A nanobody against an Actinokineospora CBS domain protein

The starting design is a nanobody of 124 residues that sits against a CBS domain-containing protein from Actinokineospora, using all three of its CDR loops. The target sequence may represent just one domain of that protein. Nothing here has been tested at the bench: the structures and every effect on binding are computed predictions.

The target sequence is MTGSGRVCEVMTGQVVGITPDAPVNVALRLMARSAVRHLPVITGERCVGVLHESDLLWHVWASGNDTTPVTQLMRPATPVVGPPTDVRAAAATMAAAVTDVLLVVDEGRLEGILTATDLVRALAG

The starting nanobody is QVQLVESGGGLVQAGDSLTLSCAASGRTSIIVNSGWFRQHPGKEREFVASISWLDGNTYYADSVKGRFTISRDDVKNMVYLQMNSLKPEDTAVYYCAADRVYIRLTSARQVNYWGQGTQVTVSS

Co-folded model of the target and the binder:
């Protein structure tokens, strides 16, 4: 059994991103192509929110509209941790915020995302 | 985790054609846009052309419109730059470029991965 001690060791470091004006159908195609369930929404060099695949799918199903700009569907207050954050502390942050993703930021720059799947993978390791 | 390798550069005469290739390897599913930039001696890298892996849209610098065509091969993870009607002003080191964000790739600051560069020289 191996566990990792720090977020930077287990996170998804090379994230795929999207712009706020992109339509939902583009976001879903990008998620499928890149095999991801979360997309950081990027404006300039800042991450302004995170898309969750389930939110997007629910929106399309409920409204029938797959051209809605993703900025209307993103979660703008995704919690942030630093790369050296202890993995157990990060898990506690996810649980407290009732989210399956955290942003990993160092000196204002998005370094990656940490997902619940990343934590499960690290535990299985 | 992504490596880009250019090929196809060389010495040609003005008016000739040349095709550059860029092979992507590694975790290529995270590449959203690919493109070509070029660097003239003593200058910064400038945008030449880009293509989206998601929707196939292409974009060109004004100086190459109508002469250069960018294309891709999804199966081989290849990007090509067909350069026609080459001019001495096209002489530069050409770099394959890729990024991870769904936004038109037109600026070097957007680039997450660079190739090593290939020299194109167009003689008078």
């Amino acid at each position: 059994m191996t566990g990792s001690g720090r977020v930077c060791e287990v996170m998804t470091g090379q994230v795929v991103g999207i712009t706020p004006d992109a339509p939902v159908n583009v976001a879903l195609r990008l998620m499928a192509r890149s095999a991801v369930r979360h997309l950081p929404v990027i404006t300039g060099e800042r991450c302004v929110g995170v898309l969750h695949e389930s939110d997007l799918l629910w929106h399309v199903w409920a409204s029938g509209n797959d051209t809605t700009p993703v900025t209307q569907l993103m979660r703008p207050a995704t919690p942030v941790v630093g790369p050296p954050t202890d993995v157990r502390a990060a898990a506690a942050t996810m649980a407290a915020a009732v989210t399956d993703v955290l942003l990993v930021v160092d000196e204002g720059r998005l370094e990656g995302i940490l997902t619940a799947t990343d934590l499960v993978r690290a535990l299985a390791g | 985790q992504v490596q880009l390798v250019e090929s196809g550069g060389g010495l040609v005469q003005a008016g000739d054609s040349l095709t550059l290739s860029c092979a992507a390897s590694g975790r290529t599913s995270i590449i959203v846009n690919s493109g070509w930039f070029r660097q003239h001696p003593g200058k910064e890298r400038e945008f030449v052309a880009s293509i989206s892996w998601l929707d196939g849209n292409t974009y060109y610098a004004d100086s190459v419109k109508g002469r250069f065509t960018i294309s891709r091969d999804d199966v081989k993870n290849m990007v090509y730059l067909q350069m026609n009607s080459l001019k001495p002003e096209d002489t530069a080191v050409y770099y394959c470029a890729a990024d991870r964000v769904y936004i038109r790739l037109t600026s070097a600051r957007q680039v997450n991965y660079w190739g090593q560069g290939t020299q194109v020289t167009v003689s008078s």

Residues are numbered sequentially along each chain, without an antibody numbering scheme, and all mutations are in the nanobody.

The site has two parts, a target loop running from G13 to A22 and a helix carrying V26, R29, L30, R33 and S34. CDR3 lies along the loop. Its R100 rests on target Q14 and hydrogen bonds to the backbone of V15, while the main chains of binder R100 and Y102 both pair with target G17. Binder V101, Y102 and I103 cover the target from G17 to T19, with Y102 reaching on to A22 and V26, and binder Y113 hydrogen bonds to target Q14.

From CDR2, W53 and L54 lean on the helix. CDR1 bridges the two parts: the backbone of S29 and I31 hydrogen bonds to the helix around target R33, and I30 lies against target Q14 and V16.

Trial 1. When it comes to R100→N, predicted binding to the target gets much worse. The arginine lies along target Q14, hydrogen bonds to the V15 backbone and pairs its own main chain with G17. With asparagine, the nanobody has no reliably predicted position on the target, so there are no new contacts to compare. Asparagine can donate hydrogen bonds, but it is probably too short to stand in for arginine and its broad guanidinium tip.

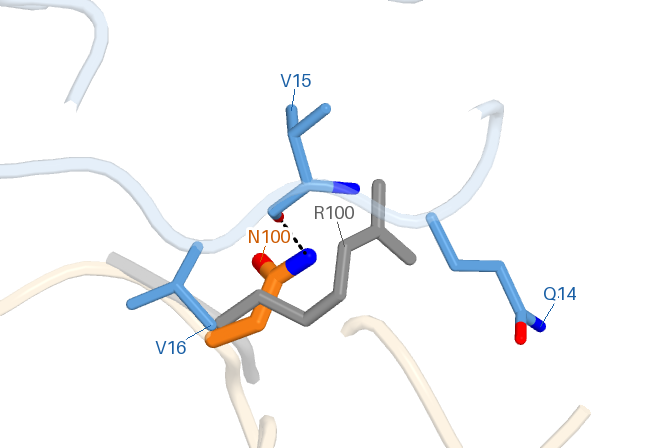
R100→N beside target Q14, V15 and V16, with the old side chain in gray, the new one in orange and the target's residues in blue. Throughout, dashed lines are the polar contacts of just the one model drawn; the text follows the consensus of the predictions, so the two can differ.

Trial 2. Upon N57→R, the complex is predicted to form far less readily. This CDR2 asparagine has no consistent contact with the target, yet the mutant fails to settle into a dependable binding mode. The contacts do not explain it. One possibility is that added positive charge is unwelcome in the loop facing target R29 and R33, and another is that asparagine helps shape CDR2.

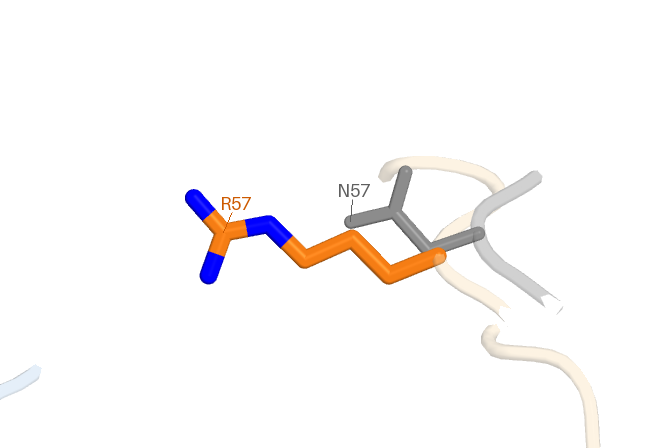
N57→R, with no target residue near enough to be drawn.

Trial 3. As for I103→S, the binder is expected to end up binding better. The isoleucine in CDR3 presses against target T19, whereas serine only grazes it, and binder L54 also loses its contact with target V26. So the gain does not come from burying more surface. A small polar side chain may simply sit more comfortably than a branched hydrocarbon beside the threonine, where the neighbouring Y102 backbone makes a hydrogen bond. S103 is carried forward in the best design so far.

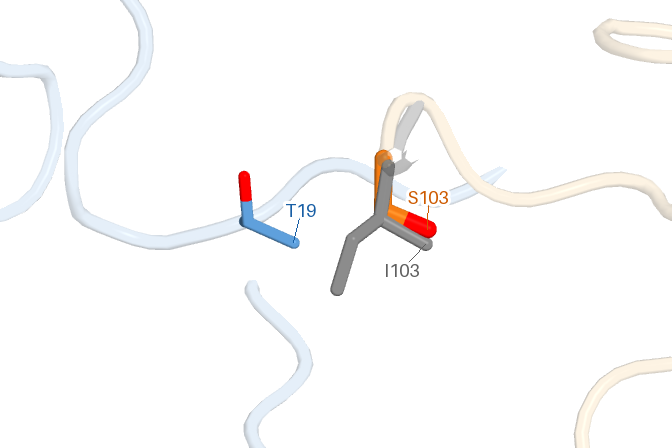
I103→S next to target T19.

Trial 4. Under R100→K, the modelled interface becomes much weaker. In the best design so far, the arginine lies against both Q14 and V15 of the target and hydrogen bonds to the V15 backbone. Lysine retains only the main-chain pairing with target G17, and over in CDR1 the bond from S29 to target S34 goes too. Since the charge is preserved, I infer that the position depends on the flat guanidinium group and its hydrogen-bonding geometry, which neither lysine nor asparagine supplies.

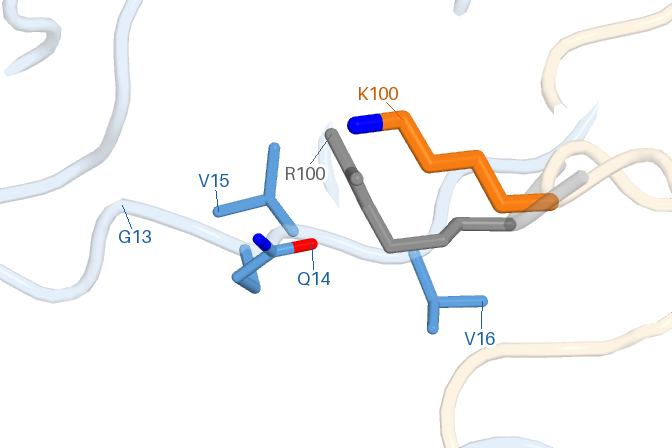
R100→K alongside target G13, Q14, V15 and V16.

Trial 5. With D55→T, predicted binding gets much worse. Aspartate and threonine both just brush target R29. Next door, binder L54 picks up a contact with target R33, while binder S29 loses its backbone bond to target S34. These shifts are modest for so large an effect. Charges act beyond touching distance, though, so the aspartate may be offsetting the helix's arginines, or it may be steadying the CDR2 turn.

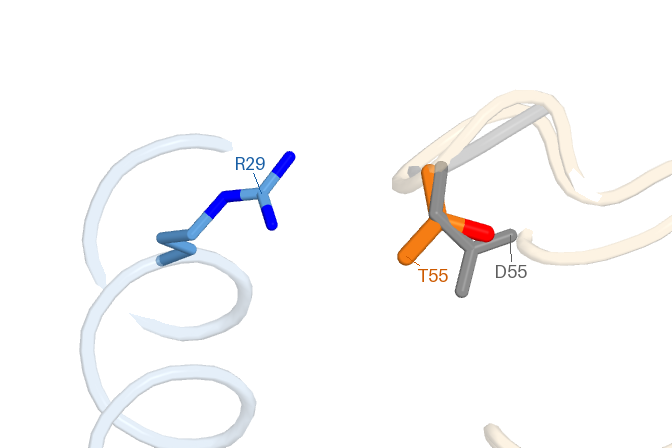
D55→T near target R29.

Trial 6. Upon R104→P, the complex is predicted to form more readily. Neither residue makes a lasting contact with the target, so any explanation is indirect. Proline restricts the backbone and could hold the preceding stretch of CDR3 in the shape that pairs with the target loop. The mutation also removes a positive charge, and this trial cannot separate the two effects. P104 joins S103 in the best design so far.

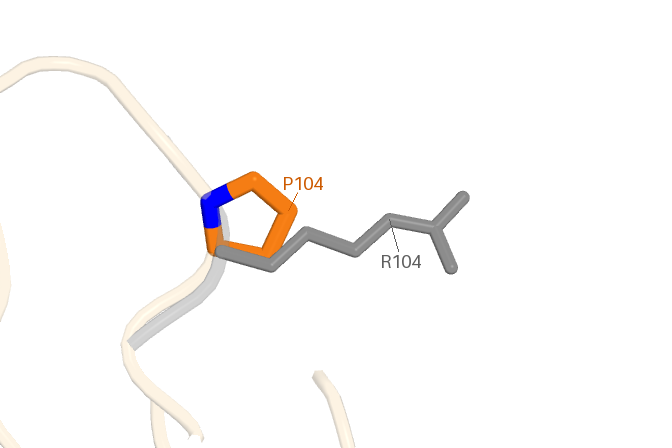
R104→P, with no target residue within drawing range.

Trial 7. As for L54→N, the binder is expected to bind worse. Leucine nestles among R29, L30 and R33 on the target helix, with its backbone bonded to R29. Asparagine still touches R29 and L30 and finds hydrogen bonds to the backbone of target V26 and L30, and binder S29 comes to rest on target S34. However, the R33 contact and the backbone bond to R29 are gone. Helical backbone groups usually have partners already, so the new bonds probably repay little of the lost hydrophobic fit. Leucine stays.

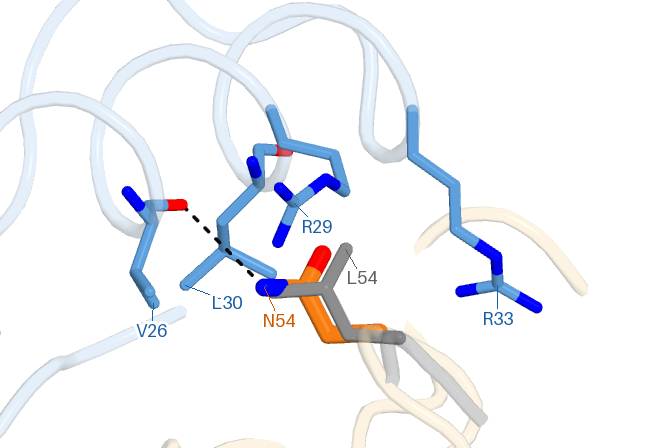
L54→N against target V26, R29, L30 and R33.

Trial 8. Under Y102→L, the modelled interface becomes far weaker. The tyrosine ties the two parts of the site together: its main chain bonds to target G17 and T19, while its side chain lies against I18, A22 and the helix's V26. With leucine, no trustworthy arrangement of the complex emerges. Hydrophobicity alone is evidently not enough for this nonpolar patch, and the reach and flat shape of the ring are likely to matter.

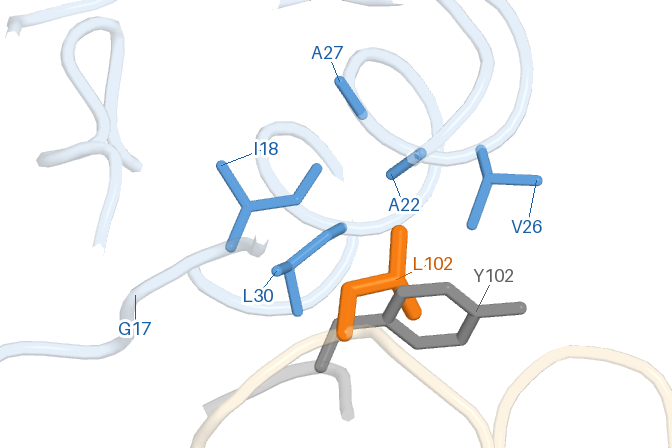
Y102→L among target G17, I18, A22, V26, A27 and L30.

Trial 9. When it comes to V101→K, predicted binding gets much worse. Valine sits on target G17 and I18, between the two CDR3 residues that pair with the target's main chain. Lysine keeps G17 but leaves I18, extending to target I42 on a strand and hydrogen bonding to the G44 backbone. The likely trouble is that a long, flexible, charged chain gives up the close nonpolar fit, and the more distant contacts do not compensate.

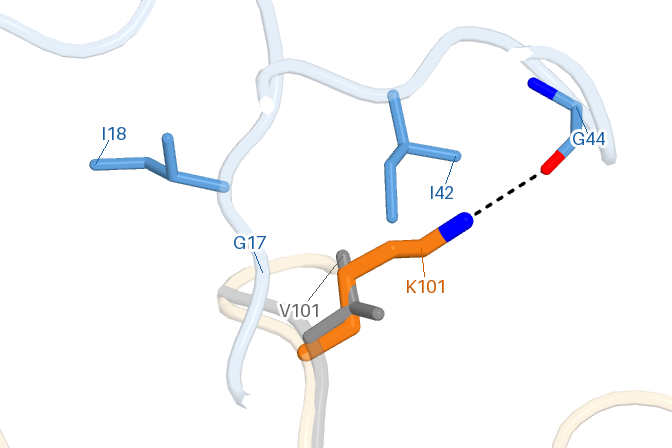
V101→K with target G17, I18, I42 and G44.

Trial 10. Upon I30→G, the complex is predicted to form less readily. This CDR1 isoleucine covers target Q14 and V16, whereas glycine retains only a glancing contact with V16. Removing the side chain strips away a hydrophobic contact and probably loosens the loop as well, either of which could account for the loss.

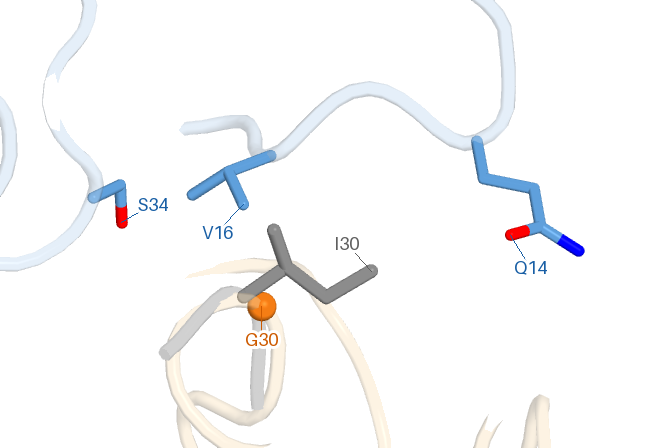
I30→G near target Q14, V16 and S34.

Trial 11. As for V101→I, the binder is expected to bind about as well as before. Isoleucine stays on target G17, although it no longer makes valine's contact with I18. That contact is therefore dispensable, and its loss alone is unlikely to explain the lysine result. Valine and isoleucine are both nonpolar and branched at the beta carbon, which favors the extended backbone used in main-chain pairing. With nothing gained, valine is retained.

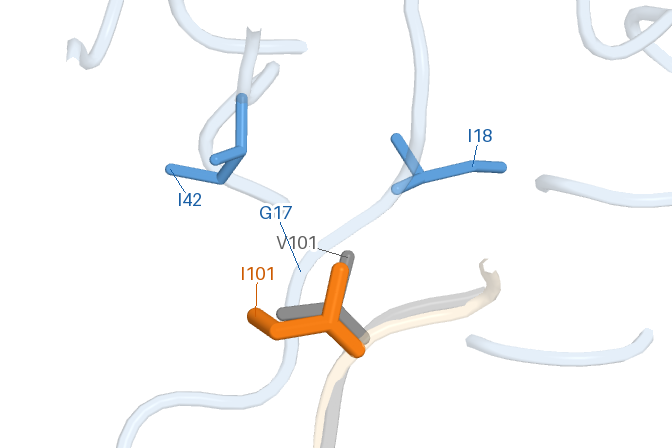
V101→I beside target G17, I18 and I42.

Trial 12. Under I31→M, the modelled interface becomes neither stronger nor weaker. This CDR1 position hydrogen bonds to target R33 through its backbone, and methionine preserves that bond. Neither side chain lies against the target, which is presumably why the exchange matters so little. The best design so far keeps isoleucine.

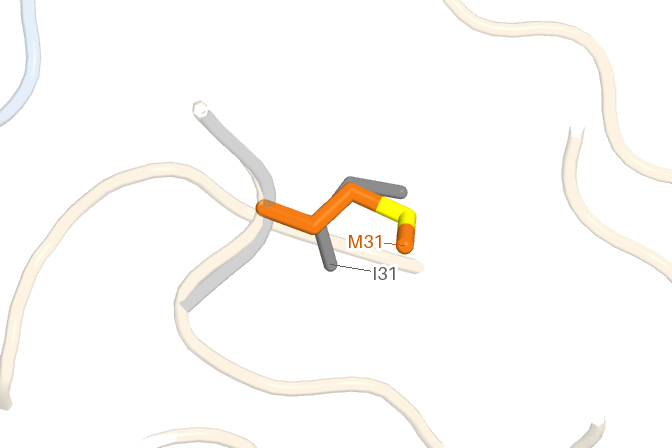
I31→M, with no target residue close enough to appear.

Trial 13. With V101→A, predicted binding gets much worse. Where valine covers target G17 and I18, alanine hardly reaches G17 and has left I18 altogether. Taken with lysine and isoleucine, this suggests that being nonpolar is not sufficient. The position seems to need a beta-branched side chain, both to cover the target glycine and to keep this part of CDR3 extended.

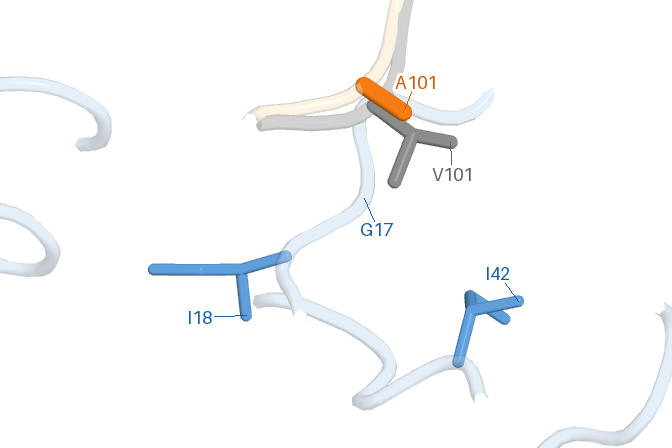
V101→A facing target G17, I18 and I42.

Trial 14. Upon Y113→S, the complex is predicted to form less readily. The tyrosine, near the end of CDR3, hydrogen bonds to target Q14, but serine has no regular contact with the target. It keeps a hydroxyl, apparently without the length to deliver it. The backbone of the binder's Q1 bonds to target Q14 instead, though a chain terminus is often mobile and probably makes a poor substitute.

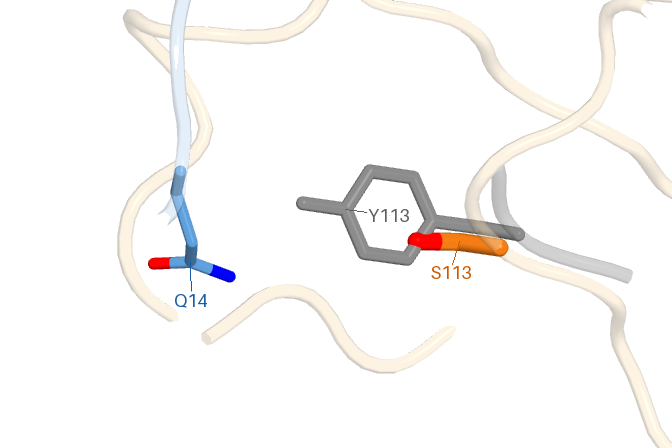
Y113→S near target Q14.

Trial 15. As for T28→L, the binder is expected to bind much as before. Both threonine and leucine merely skim target R33. At this edge of CDR1 the larger, more hydrophobic side chain seems to find nothing extra to bury, and the mutation is not carried forward.

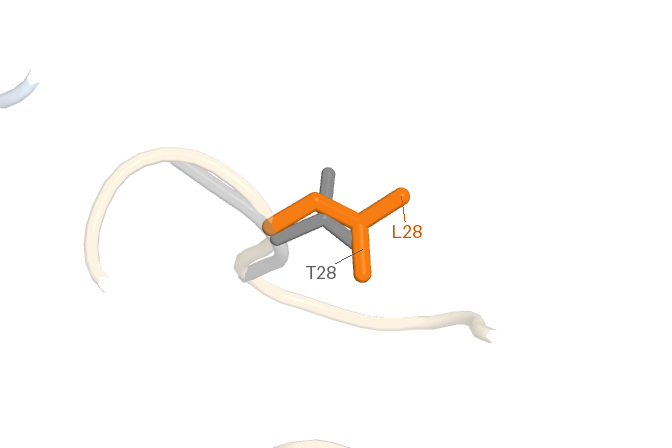
T28→L, with no target residue near enough to be shown.

Trial 16. Under Y102→N, the modelled interface becomes weaker. Asparagine preserves the main-chain bonds to target G17 and T19 and still touches I18, but it falls short of A22 and V26. This suggests that the backbone can hold the pose while the ring adds contact across to the helix. The penalty is smaller than with leucine, a difference the contacts do not explain, but neither replacement matches tyrosine.

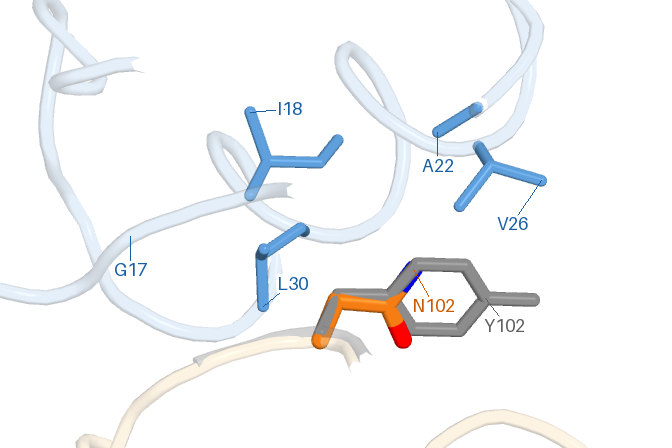
Y102→N among target G17, I18, A22, V26 and L30.

Trial 17. When it comes to S103→D, predicted binding gets worse. Serine scarcely meets target T19, while aspartate presses on it, as the original isoleucine does. Both of the side chains that lean on T19 thus fare worse than serine, despite their very different chemistry. I read this as a preference for a small residue, though the aspartate's charge may carry a cost of its own.

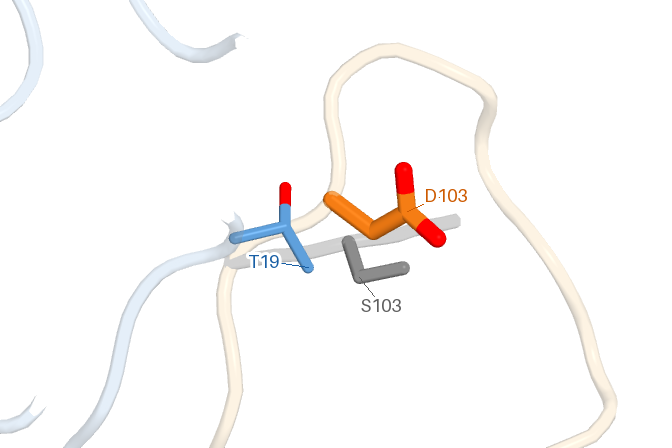
S103→D next to target T19.

Trial 18. Upon I31→L, the complex is predicted to form as readily as before. The backbone bond to target R33 survives, just as it does with methionine. The position appears to work through its main chain and to accept any of these similarly sized hydrophobic residues. Isoleucine remains in place.

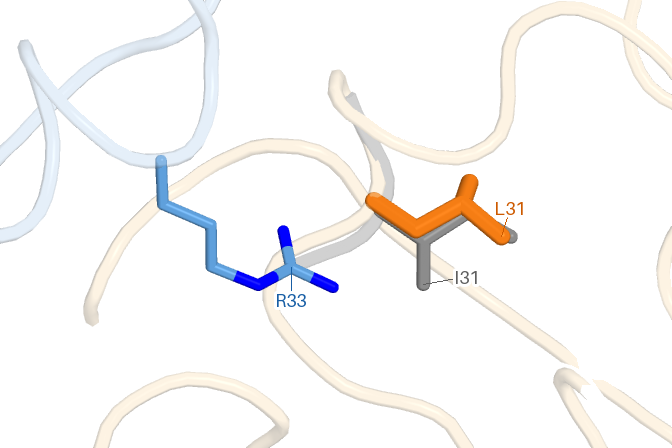
I31→L near target R33.

The best design overall carries I103→S + R104→P and is predicted to bind far better than the starting nanobody, with moderate confidence in the modelled interface. The original pose is largely preserved. Binder V32 now rests on target L30, R100 also lies against target V15, and L54 has traded target V26 for R33.

The final sequence is QVQLVESGGGLVQAGDSLTLSCAASGRTSIIVNSGWFRQHPGKEREFVASISWLDGNTYYADSVKGRFTISRDDVKNMVYLQMNSLKPEDTAVYYCAADRVYSPLTSARQVNYWGQGTQVTVSS

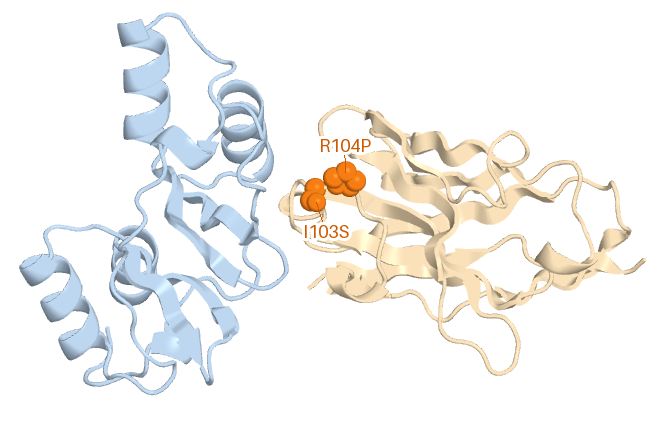
The whole final complex, with the target in pale blue, the binder in pale orange and the side chains that differ from the start as orange spheres.

What this target wants, as far as the predictions go, is a CDR3 that pairs its main chain with the loop at G17. They favor arginine at binder position 100 for target Q14 and V15, a beta-branched hydrophobic residue at 101 over target G17, and tyrosine at 102 to span target I18, A22 and V26. Just beyond, they favor a small serine at 103 and proline at 104, neither of which makes much contact.

Around that core, the predictions favor leucine at binder position 54 against the helix, with D55 and N57 left in place, isoleucine at 30 over target V16, and tyrosine at 113 to reach target Q14. Binder positions 28 and 31 tolerate the hydrophobic substitutions tried, without benefit. The changes to avoid are shrinking the side chains that carry the interface, treating lysine as equivalent to arginine at 100, putting a charge at 101, crowding target T19 and making CDR2 more positive.